# Substitutions in a minibinder against a Leeuwenhoekiella lipocalin-like protein

The minibinder covered a strand edge and a neighbouring, largely hydrophobic loop on its target, a lipocalin-like domain-containing protein from Leeuwenhoekiella. All structures and outcomes below came from computational prediction, not from measurement.

Target sequence: MYRFSFKSVNLLLGVLVLLTSCLEVKEDDRYPYTQDELMGAWETEIPLHQDEWTGITGVDLQANNQATIHLVDMSGAHEYTGSWEASGTQDLKVMEFSYDLKIEYTDPEMTRIHLGNVYVKDDQLVFSSSKLTLHKQE

Starting 65-residue binder: GEIYNVQVVIYLEGKGLLYSPFMNVTKEKLKDIVRKLMKYDSVVKVFKDGKVFVYTPEELLEKLQ

Co-folded model of the target and the binder:
Amino acid sequence: MYRFSFKSVNLLLGVLVLLTSCLEVKEDDRYPYTQDELMGAWETEIPLHQDEWTGITGVDLQANNQATIHLVDMSGAHEYTGSWEASGTQDLKVMEFSYDLKIEYTDPEMTRIHLGNVYVKDDQLVFSSSKLTLHKQE
Amino acid sequence: GEIYNVQVVIYLEGKGLLYSPFMNVTKEKLKDIVRKLMKYDSVVKVFKDGKVFVYTPEELLEKLQ
Repeated sequence: MYRFSFKSVNLLLGVLVLLTSCLEVKEDDRYPYTQDELMGAWETEIPLHQDEWTGITGVDLQANNQATIHLVDMSGAHEYTGSWEASGTQDLKVMEFSYDLKIEYTDPEMTRIHLGNVYVKDDQLVFSSSKLTLHKQE
Repeated sequence: GEIYNVQVVIYLEGKGLLYSPFMNVTKEKLKDIVRKLMKYDSVVKVFKDGKVFVYTPEELLEKLQ
């Protein structure tokens, strides 16, 4: 997003920049979602397998920011309760992270805070970085 | 320009692990992110052609030069 100055000739140039920026095709993966748009149970039968962390098979995003996270690792299937937030920022000392979805839970080893770029289309919640795709349940 | 899709993983002392994506970033933007990540105990996962490559911030900055 550009900052714009609207003075004389700069007003005309600013409008042109705005028009060209508006003509840029945008994916839905950065749309600011409300809690109501993301709330629900989302599941998959085919988790992504990565060596660094367990495969998420579902998230149940509930009222009052409560969440249940379903995942599978080498020891089997697990279910953890935690919390979630729609669209916001996570601030650290020298960095700020924007997210569409934040999920926080504690497993036996540690607390895990997942910030996600996600989008919702056709009853699917898609994590843009991993391409994990969860289907809306009832 | 070349576009990168990455997930950063940061160890937060006393709190746990933070996982955050940076999608569709330019090489120059990624360099800025990586320089900041050197302040933390962290790794960067780079997603390319269906594969995941894991680097320290220092390793990735070297490859981006």

Initially, L17 and Y19 in the binder's second strand formed backbone hydrogen bonds with target T111, I113 and L115. Binder L18 lay against target Q90, F97, I113 and L115, while the first helix and following loop covered target L92 to M95. Each candidate was made from, and compared with, the best design so far, called the reference. Residues belong to the binder unless marked as the target's.

## 1. L17F and Y19V

With L17F and Y19V, the candidate underperformed the reference in silico by a wide margin. The leucine had rested on target M110, and the tyrosine had contacted target H114 and hydrogen-bonded to target R112. No reliable pose emerged, and the two substitutions' effects could not be separated.

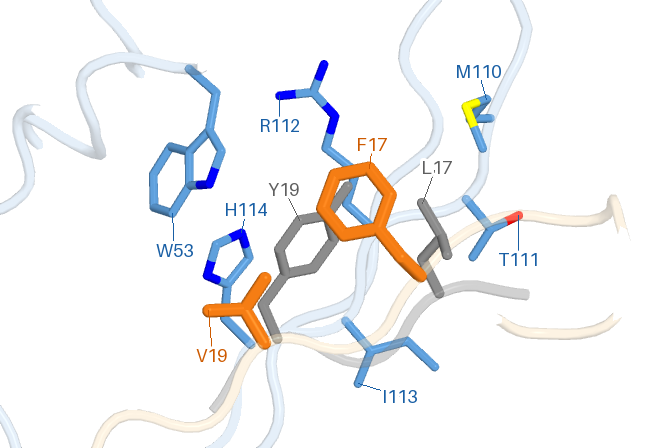
L17F and Y19V near target M110, R112 and H114, with old side chains gray, new ones orange and target residues blue. These views use one predicted model apiece and draw its polar contacts as dashes; the text follows the consensus of the predictions, so the two can differ.

## 2. G16N and Y19L

G16N with Y19L underperformed in silico. The binder docked differently: N16 took up the backbone pairing with target T111 and I113, while L19 left target R112 to L115 pairing and packing behind, except for contact with target L115, and met target W53 and Y99. This suggested a less favorable strand alignment.

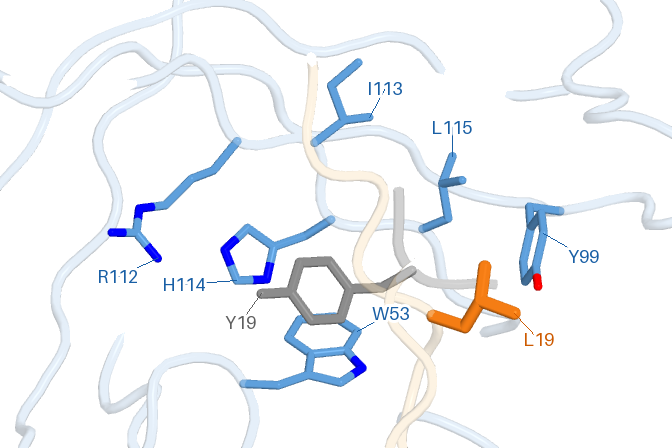
Y19L with target W53, Y99, R112 and L115.

## 3. K15R and L17F

The candidate carrying K15R and L17F underperformed heavily in silico and could not be placed confidently. K15 had only grazed target T111, and arginine preserved its charge, so the bulkier ring at position 17 was the likelier cause.

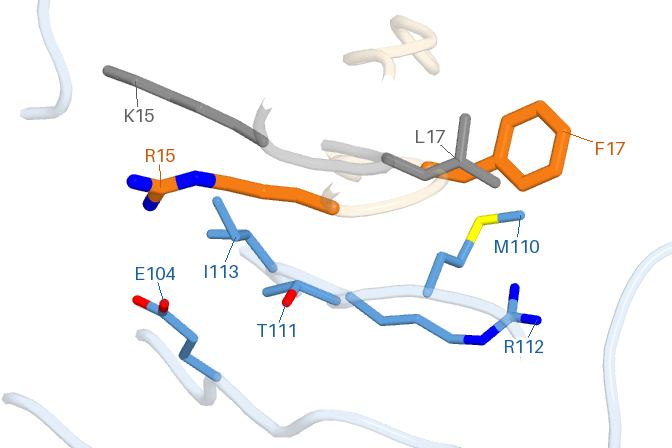
K15R and L17F, overlaid on the earlier pose, near target M110, T111 and I113.

## 4. L17F and K36I

Pairing L17F with K36I also underperformed greatly in silico. K36, in the first helix, had touched target M95, but the candidate's contacts were too uncertain to read. The recurrence of L17F suggested that phenylalanine fitted poorly beside target M110, although it was never tested alone.

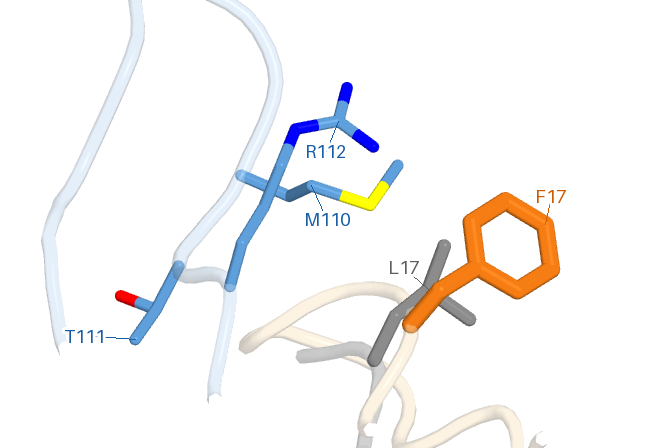
L17F, overlaid on the earlier pose, beside target M110, T111 and R112.

## 5. N5K and I10V

N5K and I10V, both in the first strand, outperformed the reference in silico by a wide margin and were carried forward. I10 had contacted target F97, whereas the shorter valine only brushed target L92; K5 barely reached target L23. As the pose shifted, P21 gained target F97, and F22 moved from that ring to target S129 and S130. This reseating may have explained the gain, but neither substitution could be credited alone.

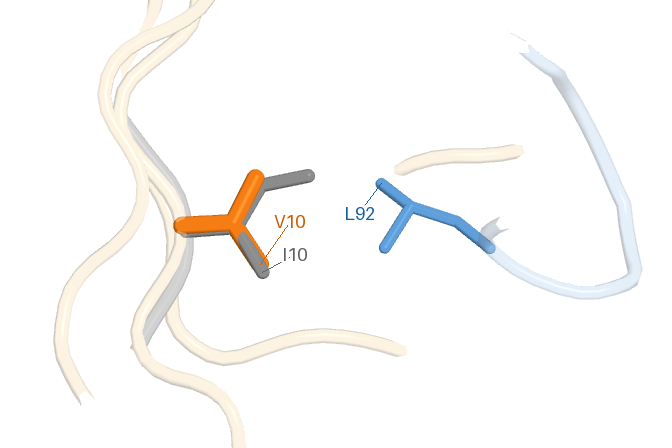
I10V near target L92, with the old binder overlaid on the new pose.

## 6. E13Q and G50I

E13Q with G50I roughly matched the reference in silico and was not retained. Although the pose shifted, neither loop position held a steady target contact before or after.

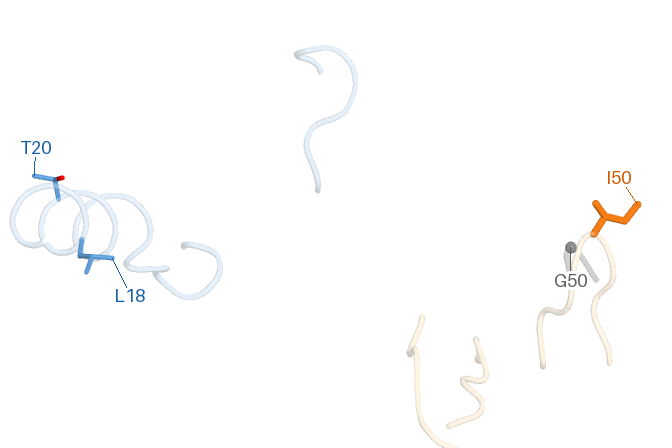
G50I with target L18 and T20.

## 7. S20I and E59Y

The S20I and E59Y candidate underperformed in silico. In the loop after the second strand, I20 kept serine's contact with target F97 and added target L115, but V8 and L18 both lost target F97. Position 59, in the second helix, stayed off the interface. The larger residue at 20 may have displaced its neighbours' packing.

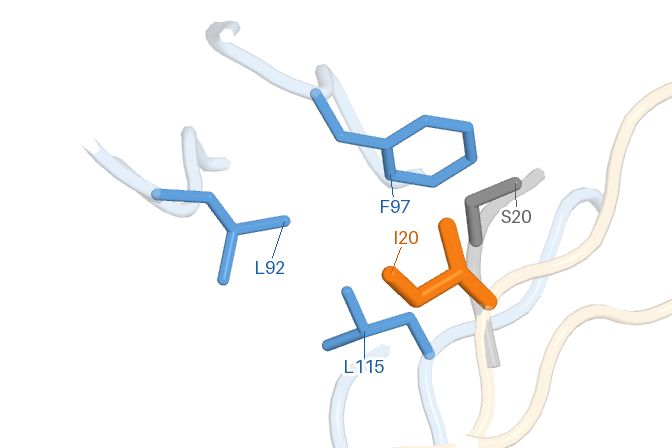
S20I among target L92, F97 and L115.

## 8. Y19H and S20V

Together, Y19H and S20V underperformed severely in silico. H19 retained the backbone bonds and the contact with target H114. V20 added target L92 and L115, but V8 lost target F97, and L18 lost target F97 and L115. Crowding at position 20 was again plausible, though histidine may also have contributed.

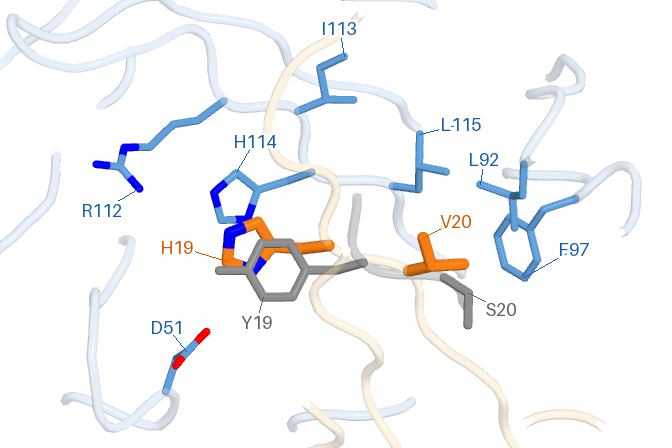
Y19H and S20V with target L92, F97, H114 and L115.

## 9. L17I and D41I

L17I with D41I performed on a par with the reference in silico and was set aside. I17 preserved the strand pairing and the contact with target M110, adding target R112; loop position 41 remained uninvolved. An aliphatic residue of leucine's size apparently suited this site.

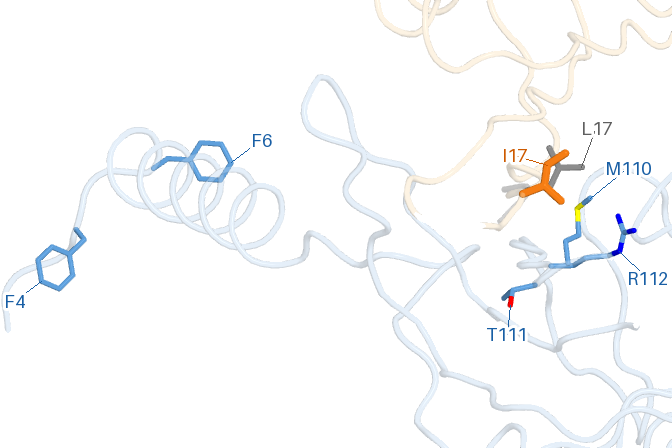
L17I beside target M110, T111 and R112.

## 10. E13L and Y19H

Combining E13L and Y19H produced a candidate that greatly underperformed in silico and lacked a dependable pose. E13 had made no lasting target contact, while Y19 lay in the paired strand. A second large loss involving histidine implicated Y19H without isolating it.

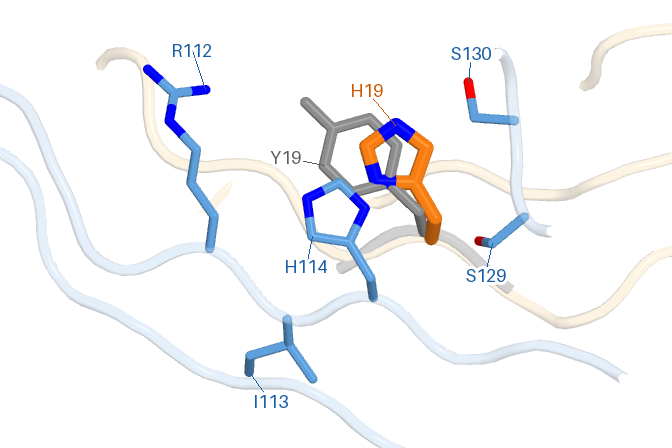
Y19H, overlaid on the earlier pose, near target R112, I113 and H114.

## 11. F22V and L37I

The candidate with F22V and L37I outperformed the reference in silico and replaced it. Loop residue F22 had touched target L23 and S128 to S130; valine kept only target S129. In the helix, I37 largely withdrew from target M95, which I33 now met, and K39 gained target V94. A smaller residue against the serines may have let the binder settle differently, but the contacts did not clearly explain the gain.

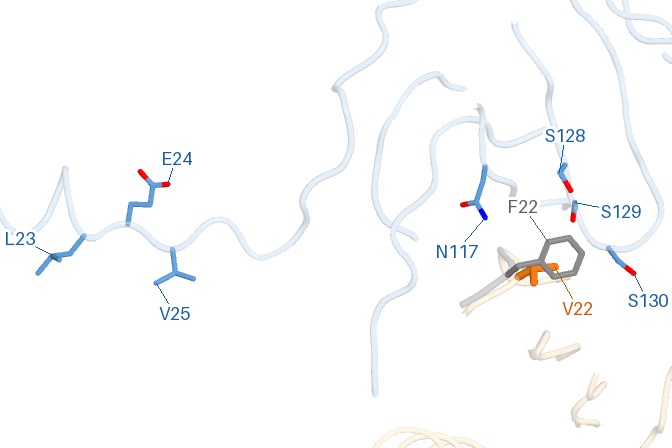
F22V near target L23, S128, S129 and S130.

## 12. P21L and V52Q

P21L with V52Q underperformed sharply in silico, leaving no trustworthy pose. P21 had nestled against target F97, L115 and N117, and its rigid ring may have shaped the loop. V52 had no steady target contact, although a polar replacement in the fifth strand could have disturbed the fold.

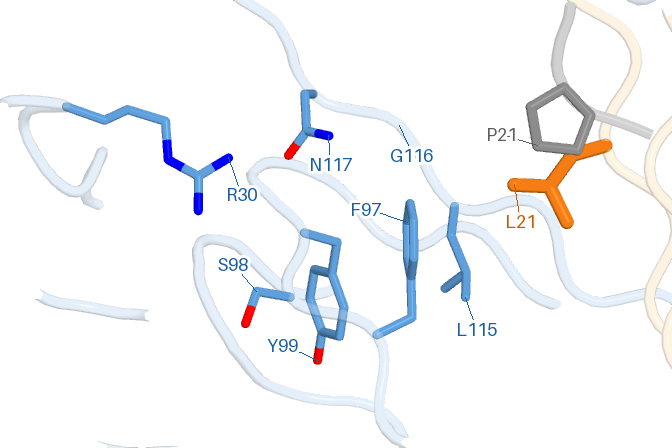
P21L with target F97, L115 and N117.

## 13. Y19F and I33T

Y19F and I33T made little difference in silico, and the reference stood. F19 lost the hydrogen bond to target R112 but kept its backbone pairing and its contact with target H114, suggesting that the hydroxyl was dispensable. T33, like isoleucine, touched target M95.

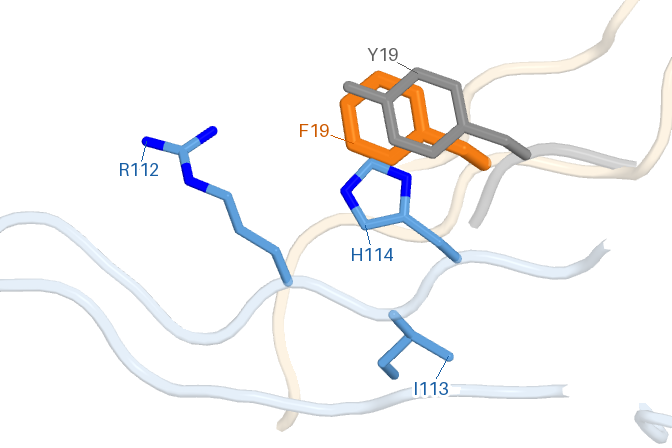
Y19F beside target R112, I113 and H114.

## 14. S20E and Y40R

With S20E and Y40R, the candidate underperformed in silico by a large margin. Loop residue Y40 had covered target L92 and V94 and hydrogen-bonded to the former's backbone; arginine held none of these contacts. E20 moved from target F97 to target L92, while V8, L18 and M23 also lost target F97. Charged side chains here probably suited the hydrophobic patch poorly.

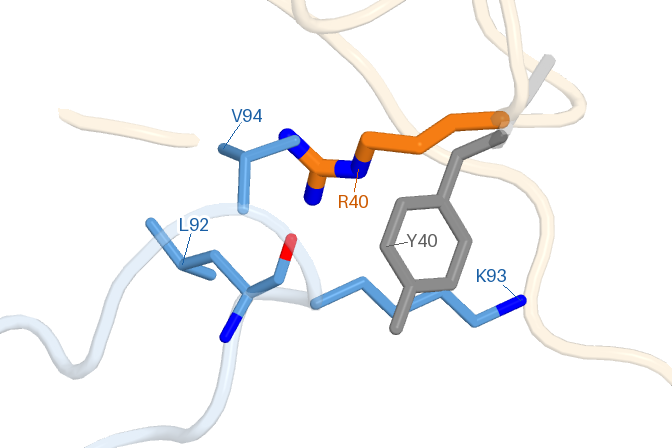
Y40R near target L92, K93 and V94.

## 15. L18F and Y40A

L18F with Y40A came out level in silico and was not adopted. F18 kept target Q90, L92 and I113 but lost target F97 and L115, and A40 retained only target V94. New contacts from V10 to target L92 and from I37 to target V94 and M95 may have compensated.

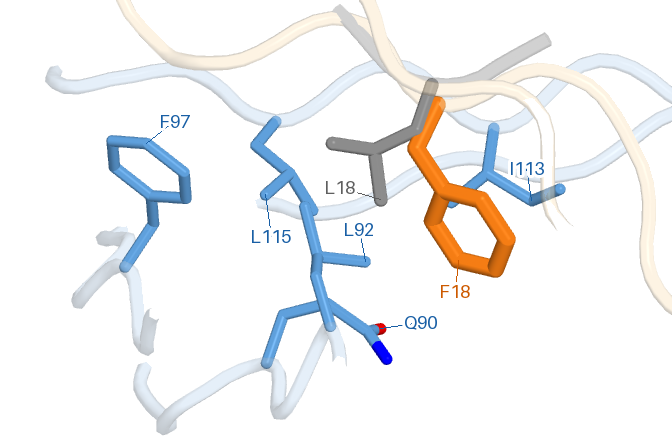
L18F among target Q90, L92, F97, I113 and L115.

## 16. Y19I and K29E

The Y19I and K29E candidate was comparable in silico, so the reference remained. I19 gave up the hydrogen bond to target R112 but preserved the strand pairing and packing against target H114, implying that an aromatic ring was unnecessary. Helix position 29 stayed off the interface.

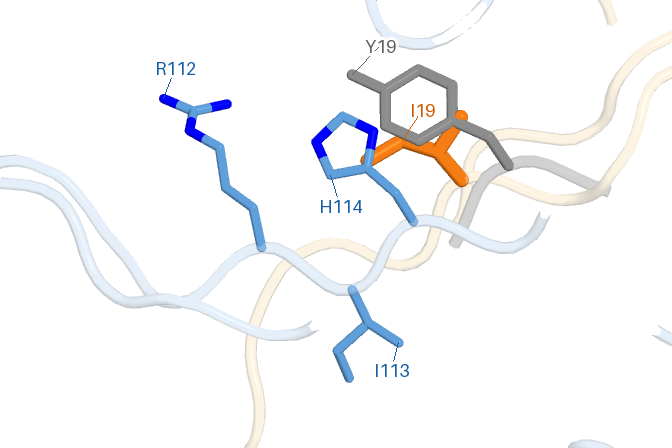
Y19I beside target R112, I113 and H114.

## 17. K15L and I33L

K15L and I33L left performance essentially unchanged in silico and were not kept. Position 15 still only skimmed target T111 and I113, and leucine at 33 maintained the hydrophobic contact with target M95.

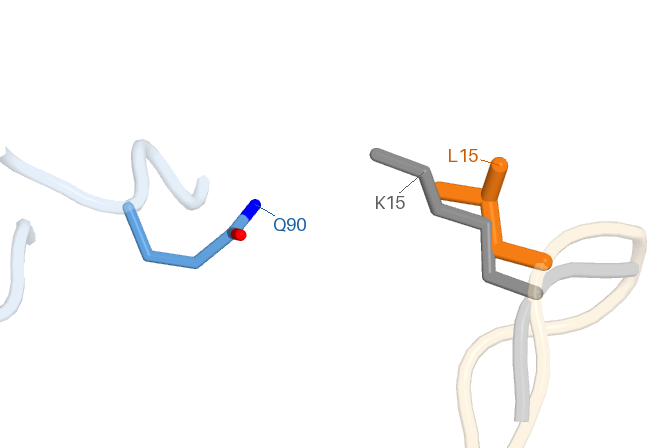
K15L with target Q90.

## The final design and the target's preferences

Candidate 11, carrying N5K, I10V, F22V and L37I, was the best overall. It far outperformed the starting design in silico, with a confidently predicted interface.

Final binder: GEIYKVQVVVYLEGKGLLYSPVMNVTKEKLKDIVRKIMKYDSVVKVFKDGKVFVYTPEELLEKLQ

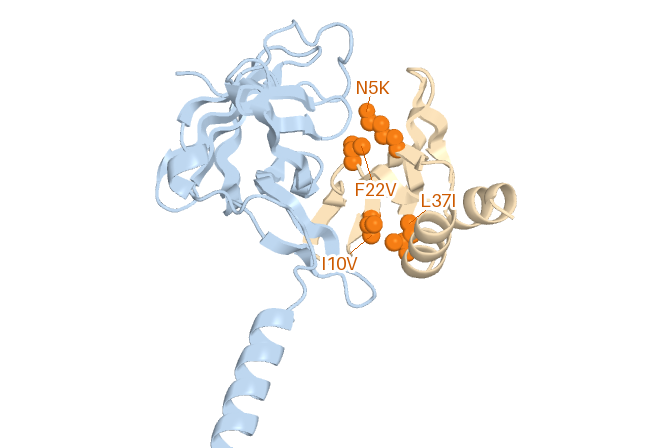
The final complex, with the target pale blue, the binder pale orange and side chains that differ from the start as orange spheres.

The predictions favored a binder strand paired through positions 17 and 19 with target T111, I113 and L115. Leucine or isoleucine suited position 17, while tyrosine, phenylalanine or isoleucine suited 19. Hydrophobic packing around target L92, F97 and L115 came from V8, L12, L18, P21 and M23, alongside a small serine at 20. I33, K36, K39 and Y40 covered target V94 and M95, although alanine at 40 was tolerated together with phenylalanine at 18. Valines at 10 and 22 were favored in combination with K5 and I37, respectively.

The predictions disfavored candidates with phenylalanine at 17, histidine or leucine at 19, larger residues at 20, leucine at 21 or arginine at 40. Because substitutions always came in pairs, the recurring patterns were the firmest guide to what to avoid: L17F, Y19H and added bulk at position 20.